# Reading a nanobody's interface with a Nocardia DUF4254 protein

Our starting design was a 123-residue nanobody, which sat with all three CDR loops against a largely helical face of a DUF4254 domain-containing protein from Nocardia.

Target sequence: MRTSTRTLRPARLTDPSESLFPTGEALLSAIRGHHVGPHPLTSIAYQFGQLHQQQHLHGPARPVCPCRAELSRQTDLWVVDHVPPPHPEATLHSETLATVIDRLAVQQVQAFHLLMNAEPSDPIVHAAWYRLAELVDDYTDLTAAVAHRSRRLPCTARP

Starting nanobody: EVQLVESGGGLVQPGGSLRLSCAASGFTFSDYYMSWVRQAPGKGLEWIGRISDDGDTKYNPSLESLVTISRDNSKNTLYLQMNSLRAEDTATYYCARIGLRISRGSPSFFDYWGQGTTVTVSS

Predicted structure:
Amino acid sequence: MRTSTRTLRPARLTDPSESLFPTGEALLSAIRGHHVGPHPLTSIAYQFGQLHQQQHLHGPARPVCPCRAELSRQTDLWVVDHVPPPHPEATLHSETLATVIDRLAVQQVQAFHLLMNAEPSDPIVHAAWYRLAELVDDYTDLTAAVAHRSRRLPCTARP
Amino acid sequence: EVQLVESGGGLVQPGGSLRLSCAASGFTFSDYYMSWVRQAPGKGLEWIGRISDDGDTKYNPSLESLVTISRDNSKNTLYLQMNSLRAEDTATYYCARIGLRISRGSPSFFDYWGQGTTVTVSS
Repeated sequence: MRTSTRTLRPARLTDPSESLFPTGEALLSAIRGHHVGPHPLTSIAYQFGQLHQQQHLHGPARPVCPCRAELSRQTDLWVVDHVPPPHPEATLHSETLATVIDRLAVQQVQAFHLLMNAEPSDPIVHAAWYRLAELVDDYTDLTAAVAHRSRRLPCTARP
Repeated sequence: EVQLVESGGGLVQPGGSLRLSCAASGFTFSDYYMSWVRQAPGKGLEWIGRISDDGDTKYNPSLESLVTISRDNSKNTLYLQMNSLRAEDTATYYCARIGLRISRGSPSFFDYWGQGTTVTVSS
């Protein structure tokens, strides 16, 4: 979904007190281990953050462990239980919400690692930060569209 | 709103020491990595160092022996200790918050900056 998204983010639509979904900032904070609130998605984001910190320490080629699959399942179940039915005209998003949050967690762990460990002038640090900002914008646009029922999330789990 | 206010600048003699402070408000200070940057008259910006939310530091290698960055999360304050000051350390010193810029344009490490405090090293 690569429209001119700068016009799609009025302050009112991202008000965290009224949102079905946490803001991107709330998710990133939870992934770092800060301000983990009672919302199930921030708790899930926190756990993805912990998982990816461990994978980062053991190397990027480490296979996905069962706990990653379980976090994805918990996220899918939350979506089934809480996200309102889309409008008949809603378009299907290509990825589950779990995949979106997982990717945010991977990218944030990597970006912060590079910030503290790469050479100060290395352009990879700016590139990682740019990619993280893109993922946050994508999450924000997706969740706004889902909350307004104009997009639907894939439903893969039927517990 | 996010505010960062530097203080502690002034005139100091060569060989002297100075401690700068940056008072943070309008955000959860303990959640953010912070940085110090300086700009000498007529020069570009020079990164001094950064500090993680836990207090881990990374410095510009050319300044590492001369500076120490610390933070006190209970006081929402960032510090820069400078020792053995020389004339070339004359600059405006800024604290900056490391984060994602939410508005348009290219992403940057530094989403908010202070007004700066001026340090002059002169006899």

Every structure and binding effect here was a computed prediction, plausible perhaps, but never measured. Numbering runs sequentially along each chain rather than following an antibody scheme.

In CDR1, Asp31 hydrogen-bonded to target His34 and His35, while Tyr33 lay against target Phe112, Leu115 and Met116. From CDR2, Arg50 and Lys58 hydrogen-bonded to the target's backbone, and framework Trp47 rested on target Pro120. CDR3 set Ile98 and Phe109 against target Leu115 and Trp129. Each new design was built from, and compared with, the best so far, which we'll call the working design.

## 1. Ser52→Gln and Ile98→Met

Placed in the starting design, these changes shifted predicted binding sharply for the worse. Ser52 had only grazed target Met116, while Ile98 had nestled against target Leu115 and Trp129. Longer side chains may have crowded the interface, but no reliable pose emerged to show it.

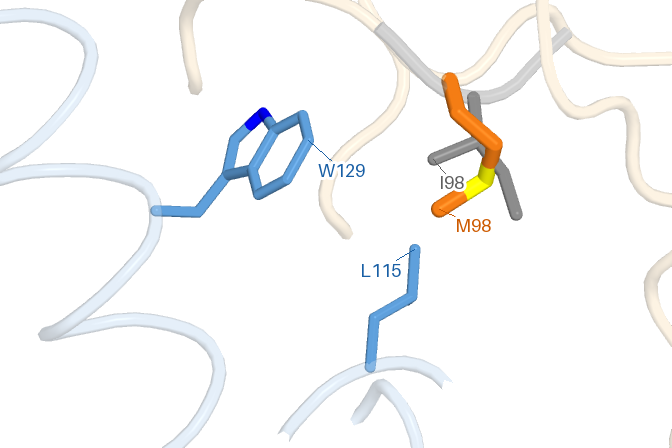
Ile98→Met, with the old side chain in gray, the new in orange, and target Leu115 and Trp129 in blue. In every panel, a dashed line is a polar contact in that particular model; some don't hold up in repeat predictions, and the text doesn't count them.

## 2. Tyr59→Met, Ile102→Pro and Pro107→Leu

This variant's predicted affinity increased. In CDR3, Ile102 had lacked a steady partner, whereas proline settled on target Trp129 and Ala133. Pro107 had just brushed target Tyr130; leucine packed against it and made a backbone hydrogen bond to target His126. Position 59, in CDR2, made no lasting contact either way, so added nonpolar packing by CDR3 seemed the likelier explanation. All three changes entered the working design.

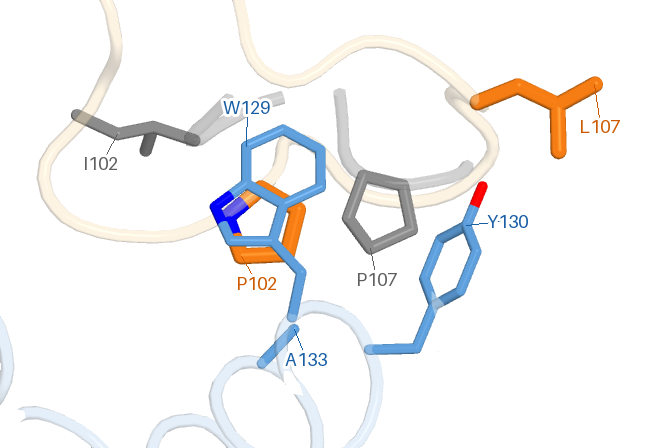
Ile102→Pro and Pro107→Leu near target Trp129, Tyr130 and Ala133, with the old binder overlaid on the new pose.

## 3. Asp31→Lys and Arg101→Lys

In the prediction, this pair appeared to boost binding. Lys31 stayed against target His34, hydrogen-bonding through its own backbone. In CDR3, Arg101 had touched target Val136 and formed a salt bridge with target Asp137. Lysine gave up the bridge but lay along target Leu28, Leu132 and Val136, a patch suited to its hydrocarbon stem.

Binder Tyr32 and Leu100 also gained contact with target His34, and Leu100's backbone bonded to target Gln108, although binder Asp53 lost a salt bridge to target Arg32. Better packing may have outweighed the lost charge pairs. Both changes were carried forward.

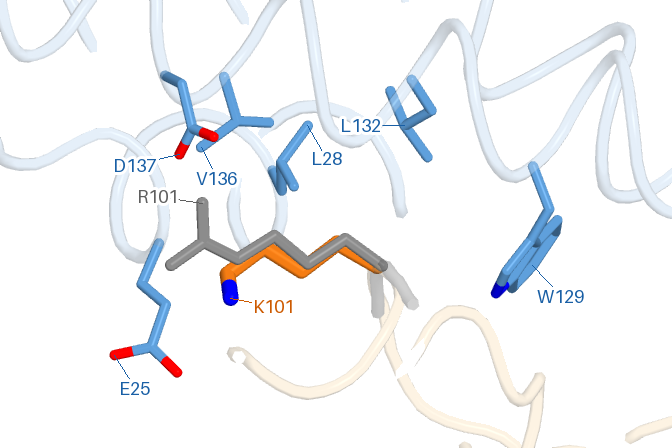
Arg101→Lys among target Leu28, Leu132, Val136 and Asp137.

## 4. Tyr33→Val, Lys58→Ile and Ile98→Phe

Relative to the working design, this one was expected to bind far worse, and it was dropped. It could not be placed confidently. Valine may have left target Phe112 and Met116 uncovered, isoleucine lacked lysine's amine for bonding to target Ala118, and phenylalanine may have crowded target Leu115 and Trp129.

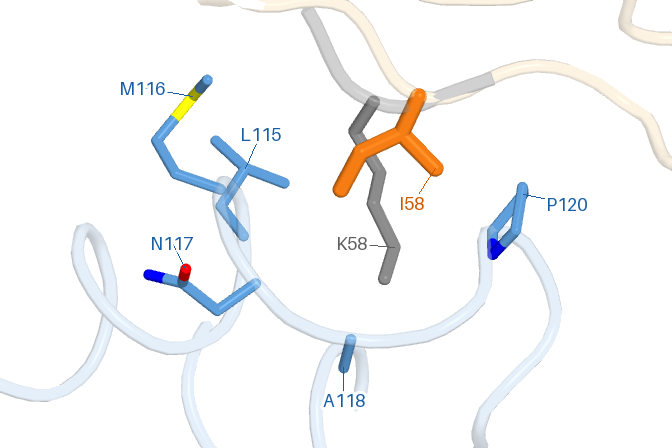
Lys58→Ile beside target Met116, Ala118 and Pro120.

## 5. Lys31→Asp, Leu100→Ile and Pro102→Ile

With these changes, computed affinity fell far below the working design's. Leu100 had spanned target Leu28, Ser29, Arg32 and His34; isoleucine reached only target Glu25 and Leu28 and lost the backbone bond to Gln108. Ile102 kept proline's partners, and Asp31 found hydrogen bonds to target Ser29 and Arg32, evidently without compensating. None was kept.

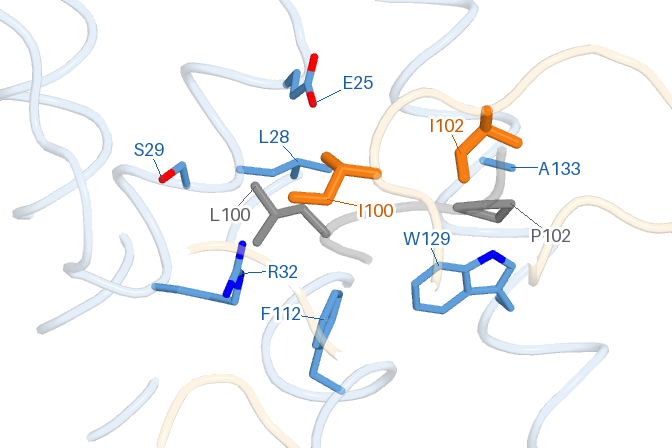
Leu100→Ile and Pro102→Ile near target Glu25, Leu28, Trp129 and Ala133.

## 6. Pro102→Met and Ser108→Thr

Basically, these CDR3 changes pushed predicted binding steeply downward. Met102 kept target Ala133 but traded Trp129 for Glu25 and Val136, while the previously uninvolved position 108 merely skimmed target Trp129. Binder Ile98 lost that tryptophan, and Leu100 swapped target Ser29 and Arg32 for Trp129 and Leu132. Perhaps proline's ring had held the loop in shape. The working design stood.

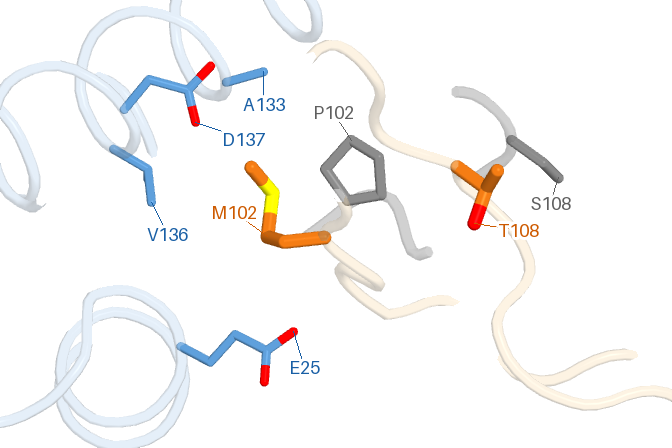
Pro102→Met and Ser108→Thr with target Glu25, Ala133 and Val136, the old binder overlaid on the new pose.

## 7. Leu100→Ile and Phe109→Ala

Put into the working design, this pair shifted modelled binding very unfavorably and was discarded. Phe109 had bridged target Leu115, Val125, His126 and Trp129, but alanine reached only Trp129. Ile100 kept leucine's partners except target His34. The missing ring looked like the larger loss, though the changes weren't tested separately.

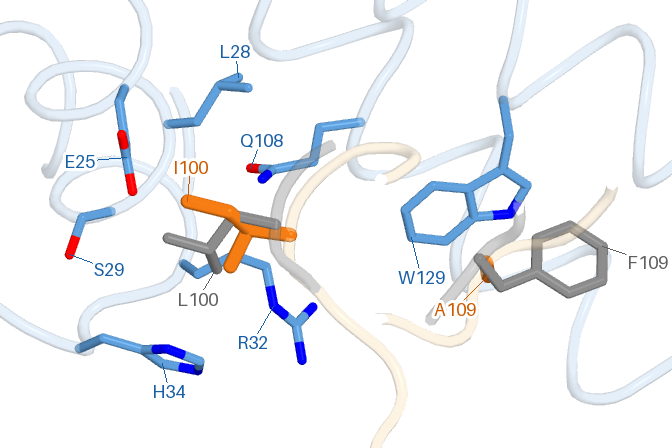
Leu100→Ile and Phe109→Ala with target Leu28, His34, Gln108 and Trp129.

## 8. Ile98→Lys, Leu100→Ile and Phe109→Val

This variant's predicted affinity decreased greatly, and it was set aside. Without a trustworthy pose, we can only infer why. Lysine brought charge to where Ile98 had met target Leu115 and Trp129, valine removed the ring from that same nonpolar patch, and isoleucine moved position 100's branch closer to the backbone.

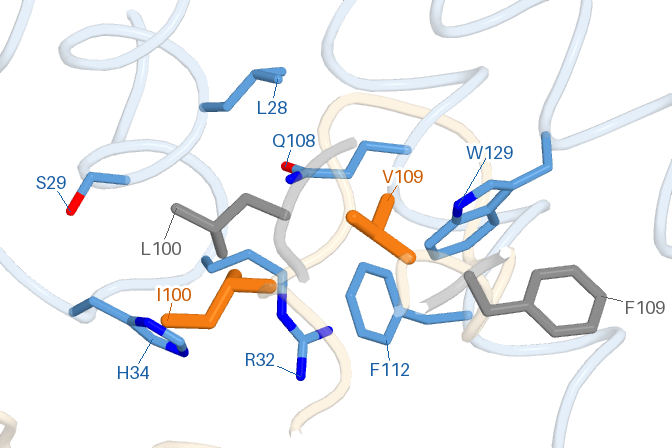
Leu100→Ile and Phe109→Val overlaid on the earlier pose, with target Leu28, Arg32, Phe112 and Trp129.

## 9. Lys58→Leu and Phe109→Arg

As computed, these changes appeared to compromise binding severely, and neither stayed. No dependable pose was found. Leucine could not reproduce Lys58's hydrogen bond to target Ala118, and arginine's charge presumably suited target Leu115 and Val125 less than phenylalanine's ring had.

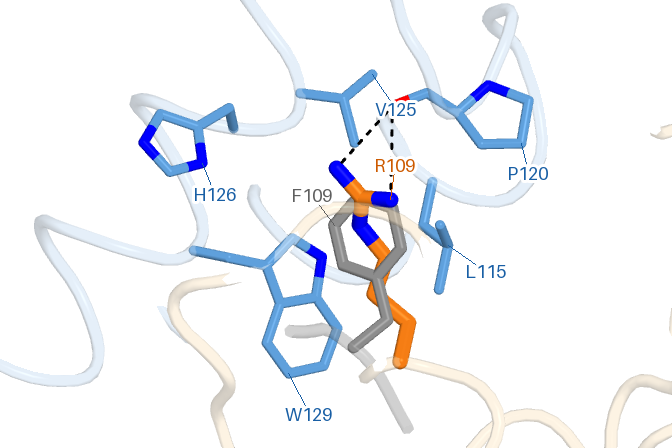
Phe109→Arg beside target Leu115, Val125, His126 and Trp129.

## 10. Lys31→Asp and Arg104→Ser

Compared with the working design, this pair was predicted to bind worse. The pose shifted, with Asp31 leaving target His34 to bond with Ser29, Arg32 and His35. In CDR3, Ser104 lost arginine's faint contact with target Asp137. Binder Asp53 regained its salt bridge to target Arg32, but Leu100 came away from target Ser29 and Arg32. Polar gains apparently didn't repay lost packing, and the working design remained.

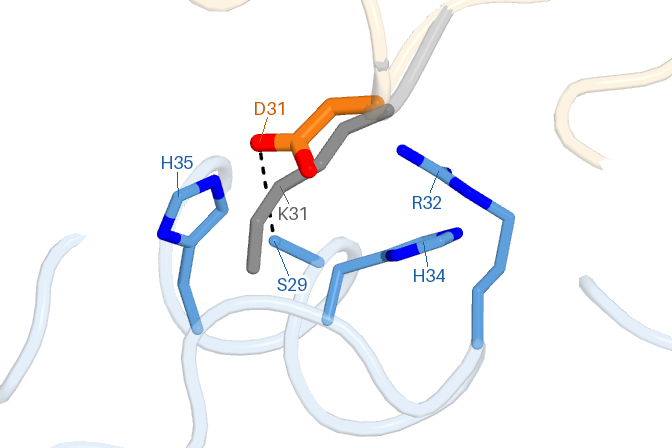
Lys31→Asp near target Ser29, Arg32, His34 and His35, with the old binder overlaid on the new pose.

## 11. Tyr32→His, Arg50→Trp and Lys58→Asn

With these three on the binder, modelled affinity decreased, so none was retained. His32 still touched target His34, and Asn58 kept lysine's partners while adding a bond to target Leu115's backbone. Trp50 lost arginine's bond to that backbone and traded target Met116 for Pro120. With so much preserved, the contacts didn't clearly explain the decline.

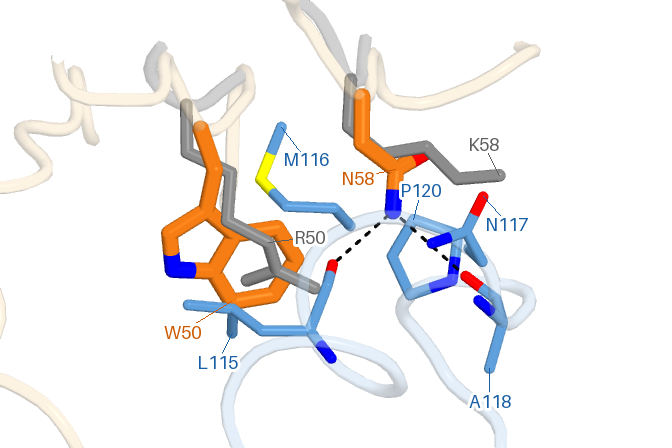
Lys58→Asn and Arg50→Trp beside target Leu115, Met116, Ala118 and Pro120.

## 12. Tyr32→Leu and Lys58→Ser

In short, this pair pushed predicted binding downward and was left behind. Ser58 kept target Met116 but lost Pro120 and the bond to Ala118, probably for lack of reach. Leu32 still met target His34, although binder Lys31 lost its hydrogen bond there and Leu100 its packing.

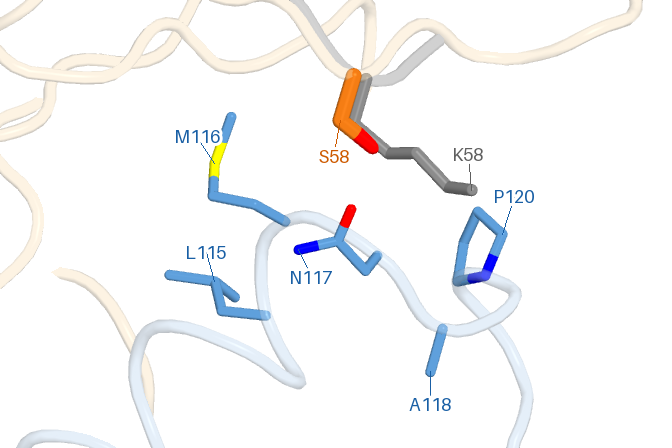
Lys58→Ser beside target Met116, Ala118 and Pro120.

## 13. Gly99→Arg and Pro102→Asn

Introduced into the working design, these CDR3 changes moved computed binding strongly in the unfavorable direction. No convincing pose resulted. Gly99 had lightly touched target Phe112 and Trp129, possibly leaving no room for arginine, and polar asparagine may have served target Trp129 and Ala133 less well than proline. Both were dropped.

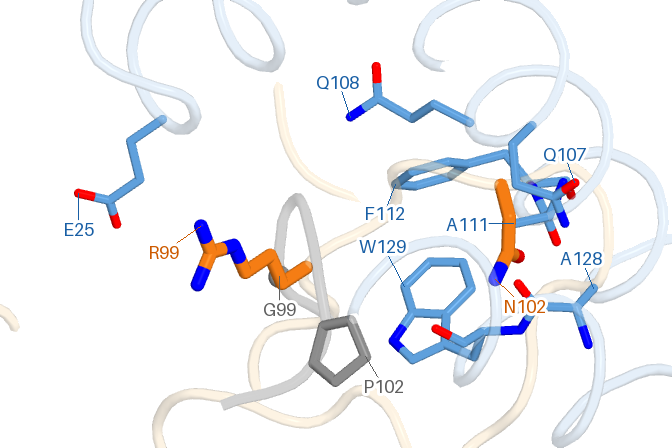
Pro102→Asn and Gly99→Arg overlaid on the earlier pose, near target Glu25, Gln108, Phe112 and Trp129.

## 14. Pro102→Phe and Phe109→Pro

The expected affinity of this variant fell sharply. Phe102 touched target Val136 instead of Trp129 and Ala133, while Pro109 kept target Leu115 and Trp129 but missed Val125 and His126. Binder Arg50 also lost its bond to target Leu115, suggesting the disturbance spread beyond CDR3. The working design was unchanged.

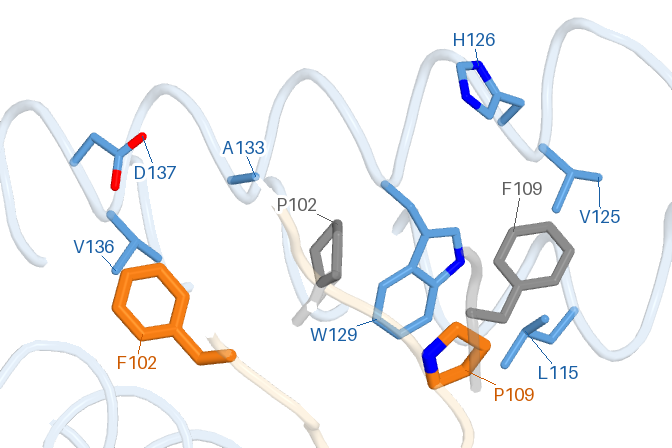
Phe109→Pro and Pro102→Phe with target Leu115, Val125, His126, Trp129 and Val136.

## 15. Ile98→Val, Leu100→Val and Leu107→Tyr

By prediction, this trio appeared to weaken binding, and it wasn't adopted. Val98 kept isoleucine's partners and added target Phe112, and Tyr107 stayed on target Tyr130. Val100 held target Leu28 and Gln108 but lost Ser29, Arg32 and His34, making its shorter reach a plausible cause.

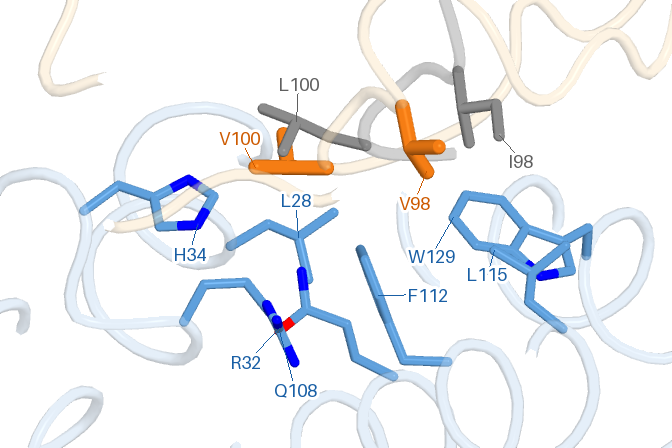
Leu100→Val and Ile98→Val with target Leu28, His34, Phe112, Leu115 and Trp129.

## 16. Tyr33→Arg, Leu107→Asn and Phe109→Tyr

Against the working design, this variant was predicted to bind much worse and was rejected. Its placement was uncertain. Each change added polarity at a packing site: position 33 by target Phe112 and Met116, 107 by target Tyr130, and 109 by target Leu115 and Val125. Any of them could have contributed.

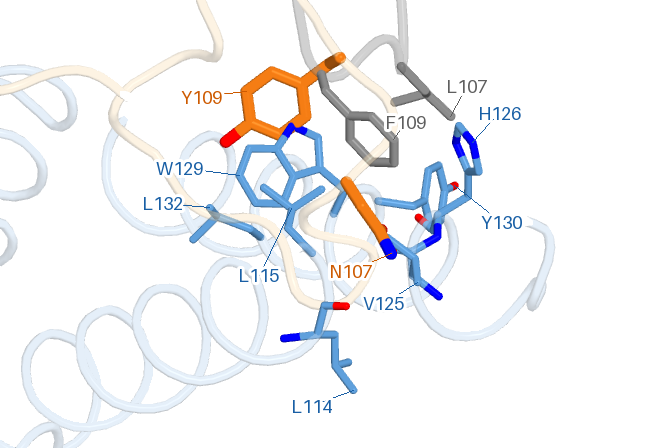
Phe109→Tyr and Leu107→Asn overlaid on the earlier pose, near target Leu115, Val125, Trp129 and Tyr130.

## 17. Lys31→Thr and Pro102→Tyr

With this pair, computed affinity dropped below the working design's. Thr31 kept the backbone bond to target His34 but not the packing. Tyr102 left target Trp129 and Ala133 for Glu25, Val136 and a hydrogen bond to Asp137. The pose shifted, perhaps to accommodate the ring, and binder Ile98 lost target Trp129. Neither change was kept.

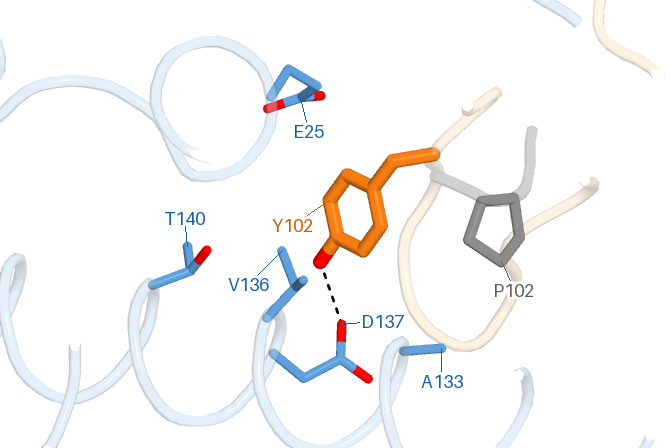
Pro102→Tyr near target Glu25, Ala133, Val136 and Asp137, with the old binder overlaid on the new pose.

## What this target wants from a binder

Design 3 was the best overall, carrying Asp31→Lys, Tyr59→Met, Arg101→Lys, Ile102→Pro and Pro107→Leu. It was predicted to bind far better than the start, with moderate confidence in its interface.

Final nanobody: EVQLVESGGGLVQPGGSLRLSCAASGFTFSKYYMSWVRQAPGKGLEWIGRISDDGDTKMNPSLESLVTISRDNSKNTLYLQMNSLRAEDTATYYCARIGLKPSRGSLSFFDYWGQGTTVTVSS

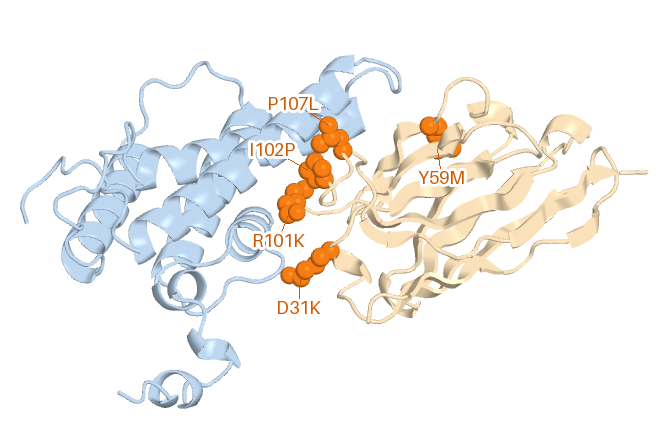
The final complex, with the target pale blue, the binder pale orange and side chains that differ from the start as orange spheres.

Because changes always came in groups, preferences at single positions remain inferences. The predictions favored a CDR3 built on nonpolar packing: Ile98 and aromatic Phe109 against target Leu115 and Trp129, compact Pro102 on target Trp129 and Ala133, and Leu107 on target Tyr130. They also favored Leu100 reaching from target Leu28 to His34, and Lys101's long stem along target Leu132 and Val136.

Around that core, they favored Lys31 and Tyr32 at target His34, Tyr33's ring on target Phe112 and Met116, and Trp47 on target Pro120, with the long donors Arg50 and Lys58 bonding to the target's backbone. They disfavored designs that put charge or bulk at binder positions 98 and 99, β-branching at 100, a replacement for proline at 102, a shorter side chain at 58, or a smaller or more polar one at 109.